User: The target is ferrous iron transport protein A from Pasteurellaceae, possibly just one domain of it, and the binder is a 73-residue minibinder.

Target sequence: MQPISLLELKKGQSAVINSILHNPEFGSLDSTVTRRLRDLGFCEKTAITVIAHGFLGSPLAVRLANGAQFSLRAQEAAKIQCCRG

Starting binder: MLIETTGRWLLSDEEAPQGFWEMFDVKDEKEKEKVRNMSKEEKIEYAREYVKKEWGEETLKKVYINEIFILEN

Predicted starting complex, target first:
């Protein structure tokens, strides 16, 4: 089963986080962004739901299994690979 | 320059607590220098303008920003 990007989920859809990928747009800050995302709870096997899309599809509002809600730009969201159940 | 904002959604107490977190870029060198020289309060207001632009005024009214981090490398 091939994972999909968080960006491909539509409003109301849920998935399970599979991994966090490198994004070269962040350059040398990429590892820092990955660490910050993991500190917020974006970890493998964690359920995530897309709550809303901003204007022009970015940023996304997402909710993690623990109930915390976050805003992610397309750049951050593209790093998050998901598997639908 | 990547700016990390953290805070809360100001929802009714009937809902579970909600964290607010958002990143945005500052690319212009003059703008970076302005941000570096801002007080905490000025940085918070700067971030609130970003939220207004991206999510709109109604969302901005529902957000409280606690902390601003500047990430540069």

What is the site like?

Expert: It spans helices, strands and loops of the target, mixing nonpolar residues such as Val33, Leu40, Ile51 and Phe70 with polar Gln69 and Ser71 and positively charged Arg36, Arg63 and Arg73. All structures and binding outcomes here are computed predictions, with no affinity measurements behind them.

User: Call the best design so far the parent. What do Trp21Tyr and Lys43Leu do to the starting binder?

Expert: This variant underperforms in silico, so the parent stays. Binder position 21, in the second strand, gets a smaller aromatic ring, and position 43, in the second helix, loses a charge. Neither design has a reliable placement on the target, so contacts cannot explain the difference.

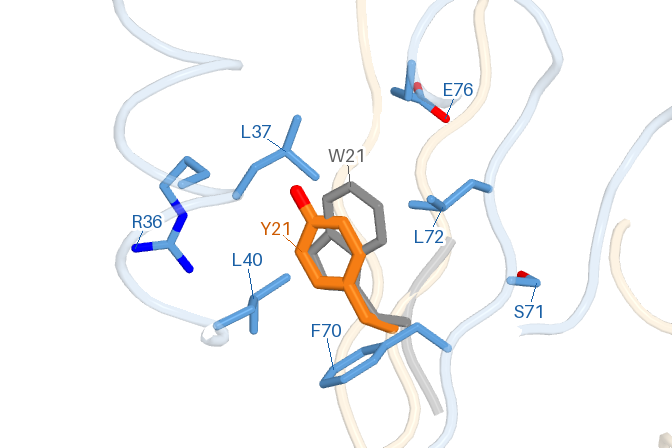
Trp21Tyr is shown with the old side chain gray, the new one orange, and target residues including Leu37, Leu40 and Phe70 blue. The close-ups each come from a single predicted structure, whose polar contacts are dashed; the text goes by what most predictions agree on, which may be fewer bonds.

User: What about Trp21Tyr with Thr59Ile?

Expert: It also underperforms in silico and is dropped. Isoleucine makes binder loop position 59 more hydrophobic, but there is still no dependable complex to interpret.

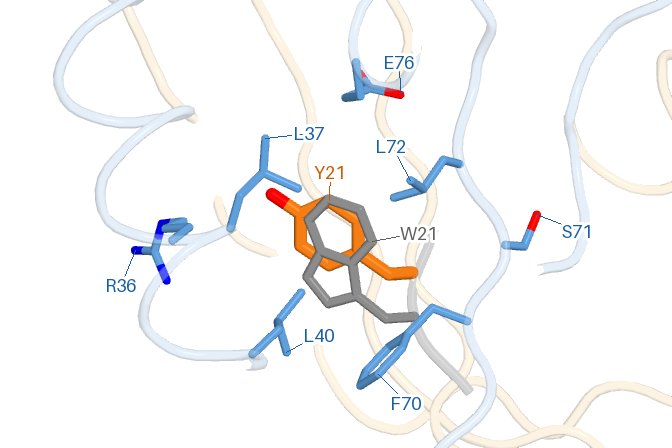
Trp21Tyr appears with target residues including Arg36, Leu40 and Phe70.

User: And Asp13Asn with Ala16Glu?

Expert: The variant far outperforms the start in silico and becomes the parent. The binder now has a defined placement, with its loop residue Asn13 hydrogen bonding to the backbone of target Ile51. Binder Glu16, also in a loop, makes no lasting contact. Unlike aspartate, asparagine has a side chain that can donate a hydrogen bond, which may help, though neither mutation is tested alone.

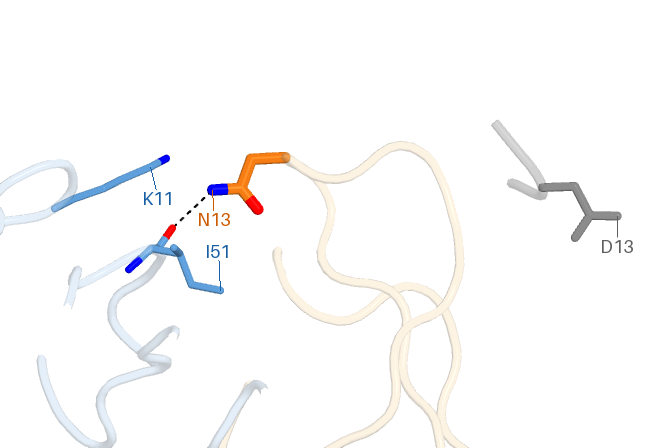
Asp13Asn is shown near target Lys11 and Ile51, with the old binder laid onto the new pose.

User: How do Glu4Ala and Asn73Leu fare?

Expert: They underperform heavily in silico, leaving the placement uncertain. In the parent, Glu4 on the first strand forms a salt bridge with target Arg36, while the binder's terminal Asn73 hydrogen bonds to target Ser28 and rests against Leu29. Neither new side chain can make those polar interactions, so either loss could matter.

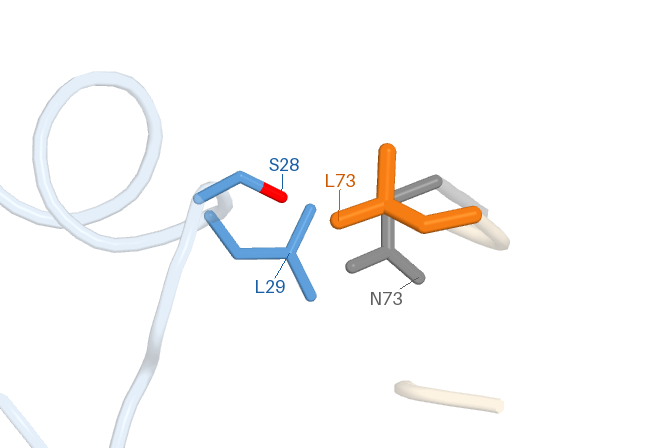
Asn73Leu is drawn beside target Ser28 and Leu29.

User: What happens with Trp9Glu and Leu11Lys?

Expert: In silico, the pair underperforms by a wide margin. On the parent's first strand, Trp9 lies against target Ala61, Phe70 and Ser71 and hydrogen bonds to Gln69, while binder Leu11 covers target Ile51. The variant has no convincing complex, probably because charges suit this largely nonpolar patch poorly.

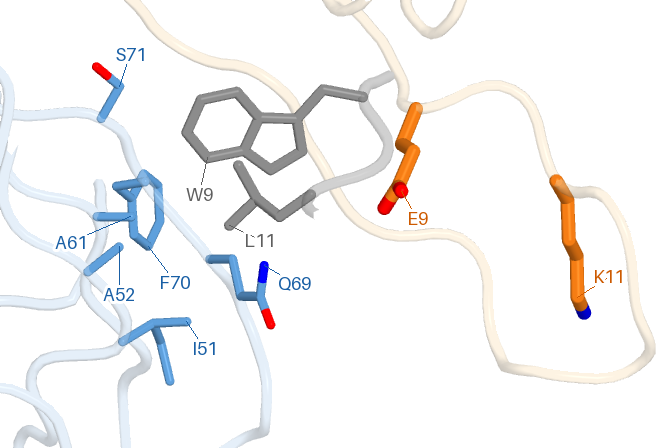
Trp9Glu and Leu11Lys appear with target residues including Ile51, Ala61 and Phe70.

User: And Lys27Asn with Glu54Arg?

Expert: This variant greatly underperforms in silico and cannot be placed reliably. The parent's loop residue Lys27 only grazes target Glu25, and its helix residue Glu54 sits against target Pro59. An arginine at 54 might be repelled by nearby target Arg73, but the two mutations cannot be separated.

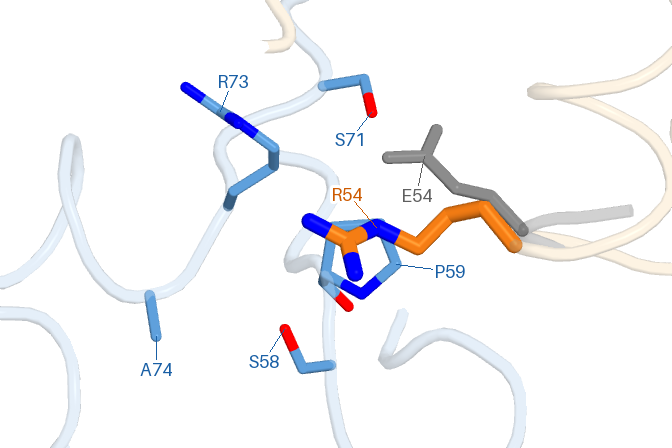
Glu54Arg is shown near target Pro59 and Arg73, with the variant laid onto the parent's pose.

User: What about Glu4Lys and Glu72Thr?

Expert: They underperform sharply in silico, with no trustworthy placement. The parent's Glu72 merely brushes target Leu29, whereas its Glu4 pairs with target Arg36, where lysine would bring like charges together. Both variants that remove this acid do poorly, suggesting that the salt bridge matters, although each carries another mutation.

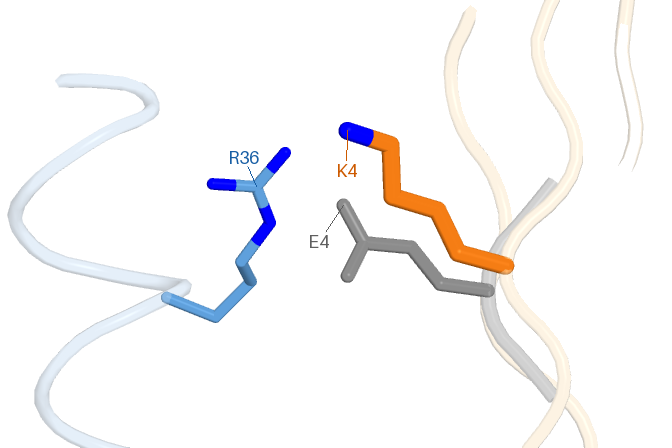
Glu4Lys is drawn with target Arg36.

User: What do Trp21Tyr and Thr59Ile do on the current parent?

Expert: Here they outperform the parent in silico, and both are carried forward. Binder Tyr21 keeps the tryptophan's contacts with target Leu40 and Phe70 and its backbone hydrogen bonds to Gln69 and Ser71, but no longer reaches Leu37. Binder Ile59 settles against target Gly54, where threonine has no steady contact. Elsewhere, binder Met23 meets target Arg36, and binder Glu14 loses its hydrogen bond to target Gln69.

The same pair hurts the starting design, so its benefit depends on the background, perhaps because extra packing helps only once the binder has a defined placement.

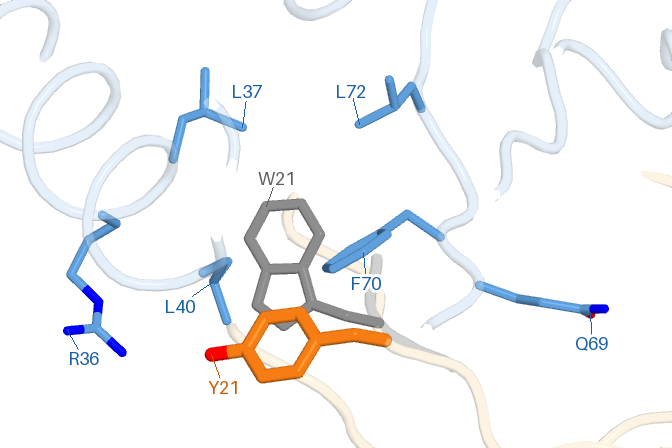
Trp21Tyr appears among target residues including Leu37, Leu40, Gln69 and Phe70.

User: How about Asn13Gln with Gly19Tyr?

Expert: That variant underperforms badly in silico and has no clear bound arrangement. The parent's Asn13 touches target Lys11 and hydrogen bonds to the Ile51 backbone, while its strand residue Gly19 just skims target Gln69. The longer glutamine may misplace the amide, or tyrosine may be too bulky.

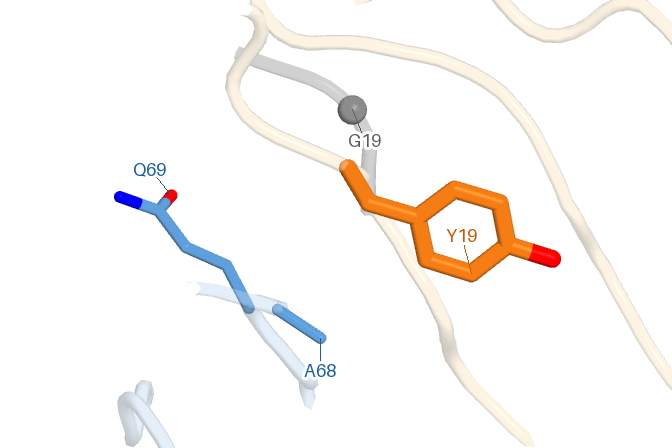
Gly19Tyr is shown by target Ala68 and Gln69, with the variant laid onto the parent's pose.

User: And Glu22Ser with Lys43Leu?

Expert: This combination outperforms in silico and becomes the parent. On the binder's second strand, Glu22 rests against and hydrogen bonds to target Ser71, which Ser22 hardly reaches. Binder position 43 has no steady target contact either way. Meanwhile, binder Phe20 gains contact with target Ser71, binder Tyr50 meets and hydrogen bonds to target Arg73, and binder Met23 leaves target Arg36. The benefit may be indirect, through a better fit of other residues, and cannot be assigned to either mutation.

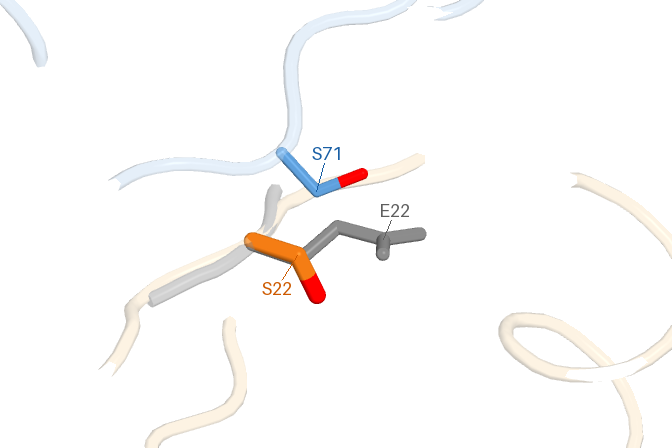
Glu22Ser is drawn next to target Ser71.

User: What comes of Phe20Leu and Asp25Trp?

Expert: They strongly underperform in silico. On the binder's second strand, Phe20 lies against target Gln69 and Ser71, but leucine only grazes that stretch. Binder Asp25 touches target Phe26 and forms a salt bridge with Arg73; tryptophan loses the bridge and spreads over Phe26, Leu29 and Val33.

Binder Glu54 picks up a bridge to target Arg73, but binder Leu2, Glu4 and Trp9 lose their packing against target Val33, Arg36 and Phe70, respectively. New local contacts seem to come at the expense of the wider fit.

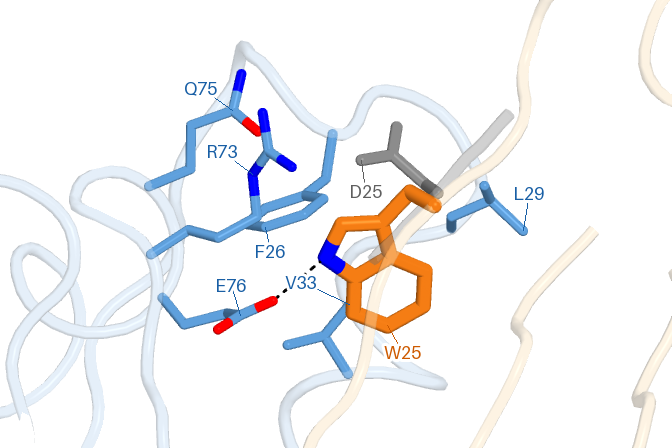
Asp25Trp appears with target residues including Phe26, Leu29, Val33 and Arg73.

User: What about Gln18Met and Tyr50Phe?

Expert: The variant underperforms by a long way in silico, and its placement is uncertain. The parent's strand residue Gln18 lies against target Gln69, and its helix residue Tyr50 hydrogen bonds to target Arg73. Phenylalanine lacks the hydroxyl for that bond, a plausible cost, though methionine may contribute too.

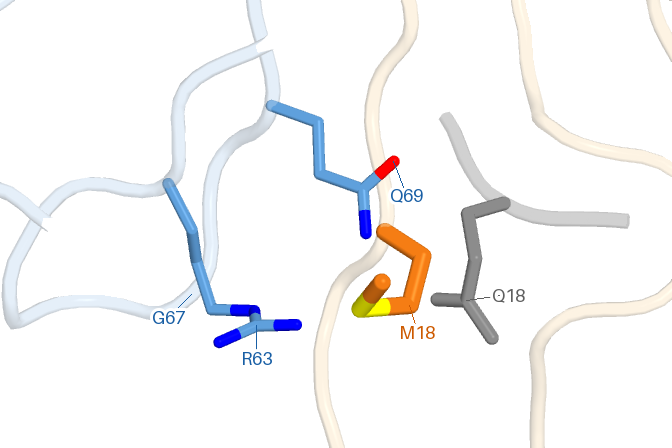
Gln18Met is shown near target Arg63, Gly67 and Gln69, with the variant laid onto the parent's pose.

User: And Leu11Lys with Glu54Ile?

Expert: In silico it underperforms severely, giving no reliable complex. Lysine again puts a charge where binder Leu11 covers target Ile51. Binder Glu54 sits against target Pro59 and Arg73, so isoleucine removes an acid from beside a positive charge. Either mismatch could be responsible.

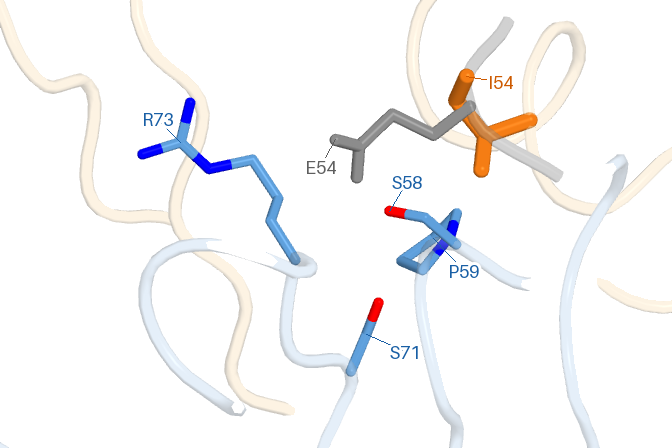
Glu54Ile is drawn with target Ser58, Pro59, Ser71 and Arg73.

User: How do Gln18Ala and Asp25Gly do?

Expert: They greatly underperform in silico, with no settled placement. The mutations trim away the binder side chains that meet target Gln69, Phe26 and Arg73, including the acid of a salt bridge. Glycine's flexibility may also loosen the binder's second strand.

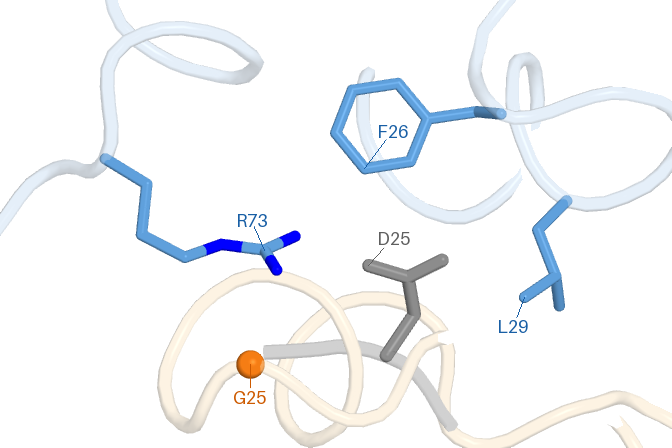
Asp25Gly is shown by target Phe26, Leu29 and Arg73, with the variant laid onto the parent's pose.

User: What about Leu11Ala and Asn73His?

Expert: This pair underperforms steeply in silico and yields no credible complex. Alanine is probably too short to cover target Ile51 as binder Leu11 does. Binder Asn73 hydrogen bonds to the side chain and backbone of target Ser28 and touches Leu29, a geometry that a histidine ring may not reproduce.

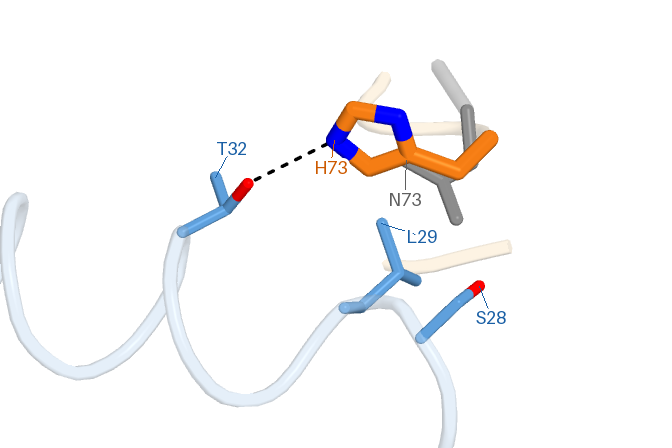
Asn73His appears beside target Ser28, Leu29 and Thr32.

User: And Tyr21Phe with Trp55His?

Expert: The result underperforms heavily in silico, with the placement unresolved. The parent's helix residue Trp55 covers target Ala52 to Gly54 and Pro59 to Ala61, and hydrogen bonds to Ser71. Histidine likely cannot fill that space. Phenylalanine keeps the ring that binder Tyr21 sets against target Leu40 and Phe70, so it looks milder, but its own effect is unknown.

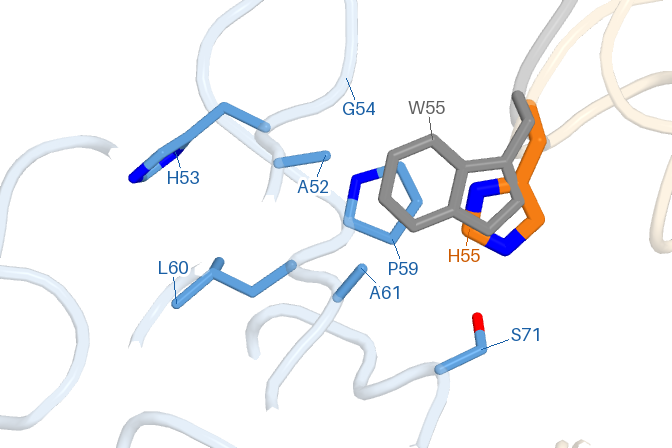
Trp55His is shown with target residues including Ala52, Pro59 and Ser71, with the variant laid onto the parent's pose.

User: What do Leu2Ile and Ile59Val do?

Expert: They underperform by a large margin in silico, despite their conservative chemistry. On the binder's first strand, Leu2 touches target Val33, and isoleucine adds Phe26 and Leu29. Binder Val59, however, gives up target Gly54 and only brushes Ala52 and His53. Binder Phe20 also loses target Ser71, and binder Asp25 its salt bridge to target Arg73. Small changes of shape apparently spread across the interface.

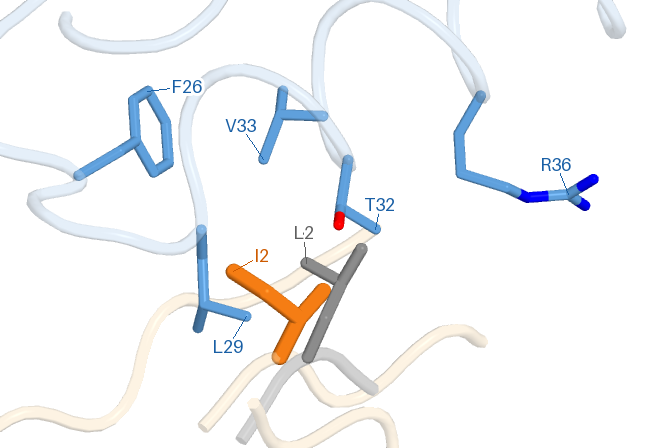
Leu2Ile is drawn among target residues including Phe26, Leu29 and Val33.

User: How about Glu14Asp with Phe20Ile?

Expert: In silico, this variant underperforms sharply and cannot be positioned with confidence. In the current parent, loop residue Glu14 forms a salt bridge with target Arg63 and hydrogen bonds to Gln69. Aspartate keeps the charge but may fall short, while isoleucine lacks the flat ring that binder Phe20 lays against target Gln69 and Ser71.

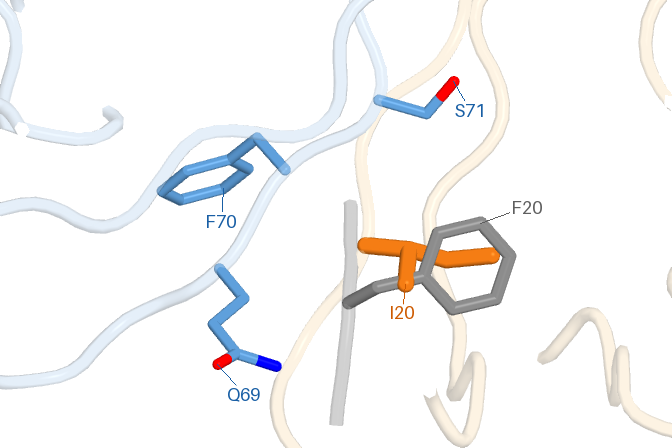
Phe20Ile appears with target Gln69, Phe70 and Ser71.

User: Which design is best overall?

Expert: It is the one carrying Asp13Asn, Ala16Glu, Trp21Tyr, Glu22Ser, Lys43Leu and Thr59Ile. It far outperforms the start in silico, and its interface is predicted with confidence.

Final binder: MLIETTGRWLLSNEEEPQGFYSMFDVKDEKEKEKVRNMSKEELIEYAREYVKKEWGEEILKKVYINEIFILEN

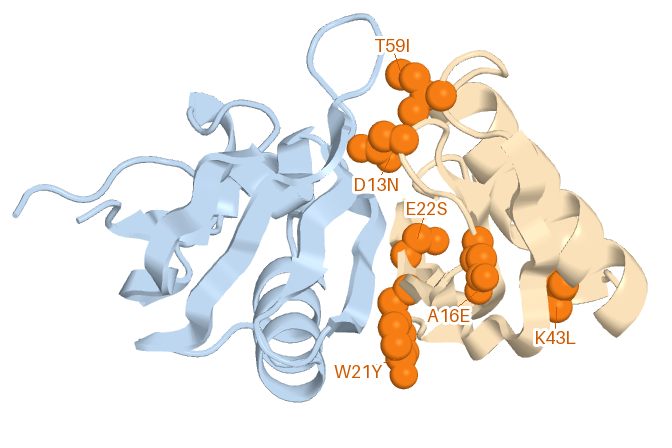
The whole final complex shows the target in pale blue and the binder in pale orange, with side chains that differ from the start as orange spheres.

User: What does this target want from a binder?

Expert: The predictions favor a binder strand that pairs its backbone with target Gln69 and Ser71, with aromatic residues at binder positions 20 and 21. Around it, they favor large nonpolar side chains: binder Trp9 against target Ala61 and Phe70, Leu11 on target Ile51, Trp55 across the patch around target Ala52 and Pro59, Ile59 on target Gly54, and Leu2 on target Val33.

They also favor acids at binder positions 4, 14 and 25, facing target Arg36, Arg63 and Arg73, with binder Tyr50 and Glu54 joining in at that last arginine. Asparagines at binder positions 13 and 73 supply hydrogen bonds to the target's Ile51 backbone and Ser28.

The predictions disfavor putting charges on the nonpolar patch, removing or shortening those acids, shrinking Trp9, Phe20 or Trp55 in the binder, and adding bulk at its positions 19 or 25. Because the mutations come in pairs, each single-position preference remains an inference.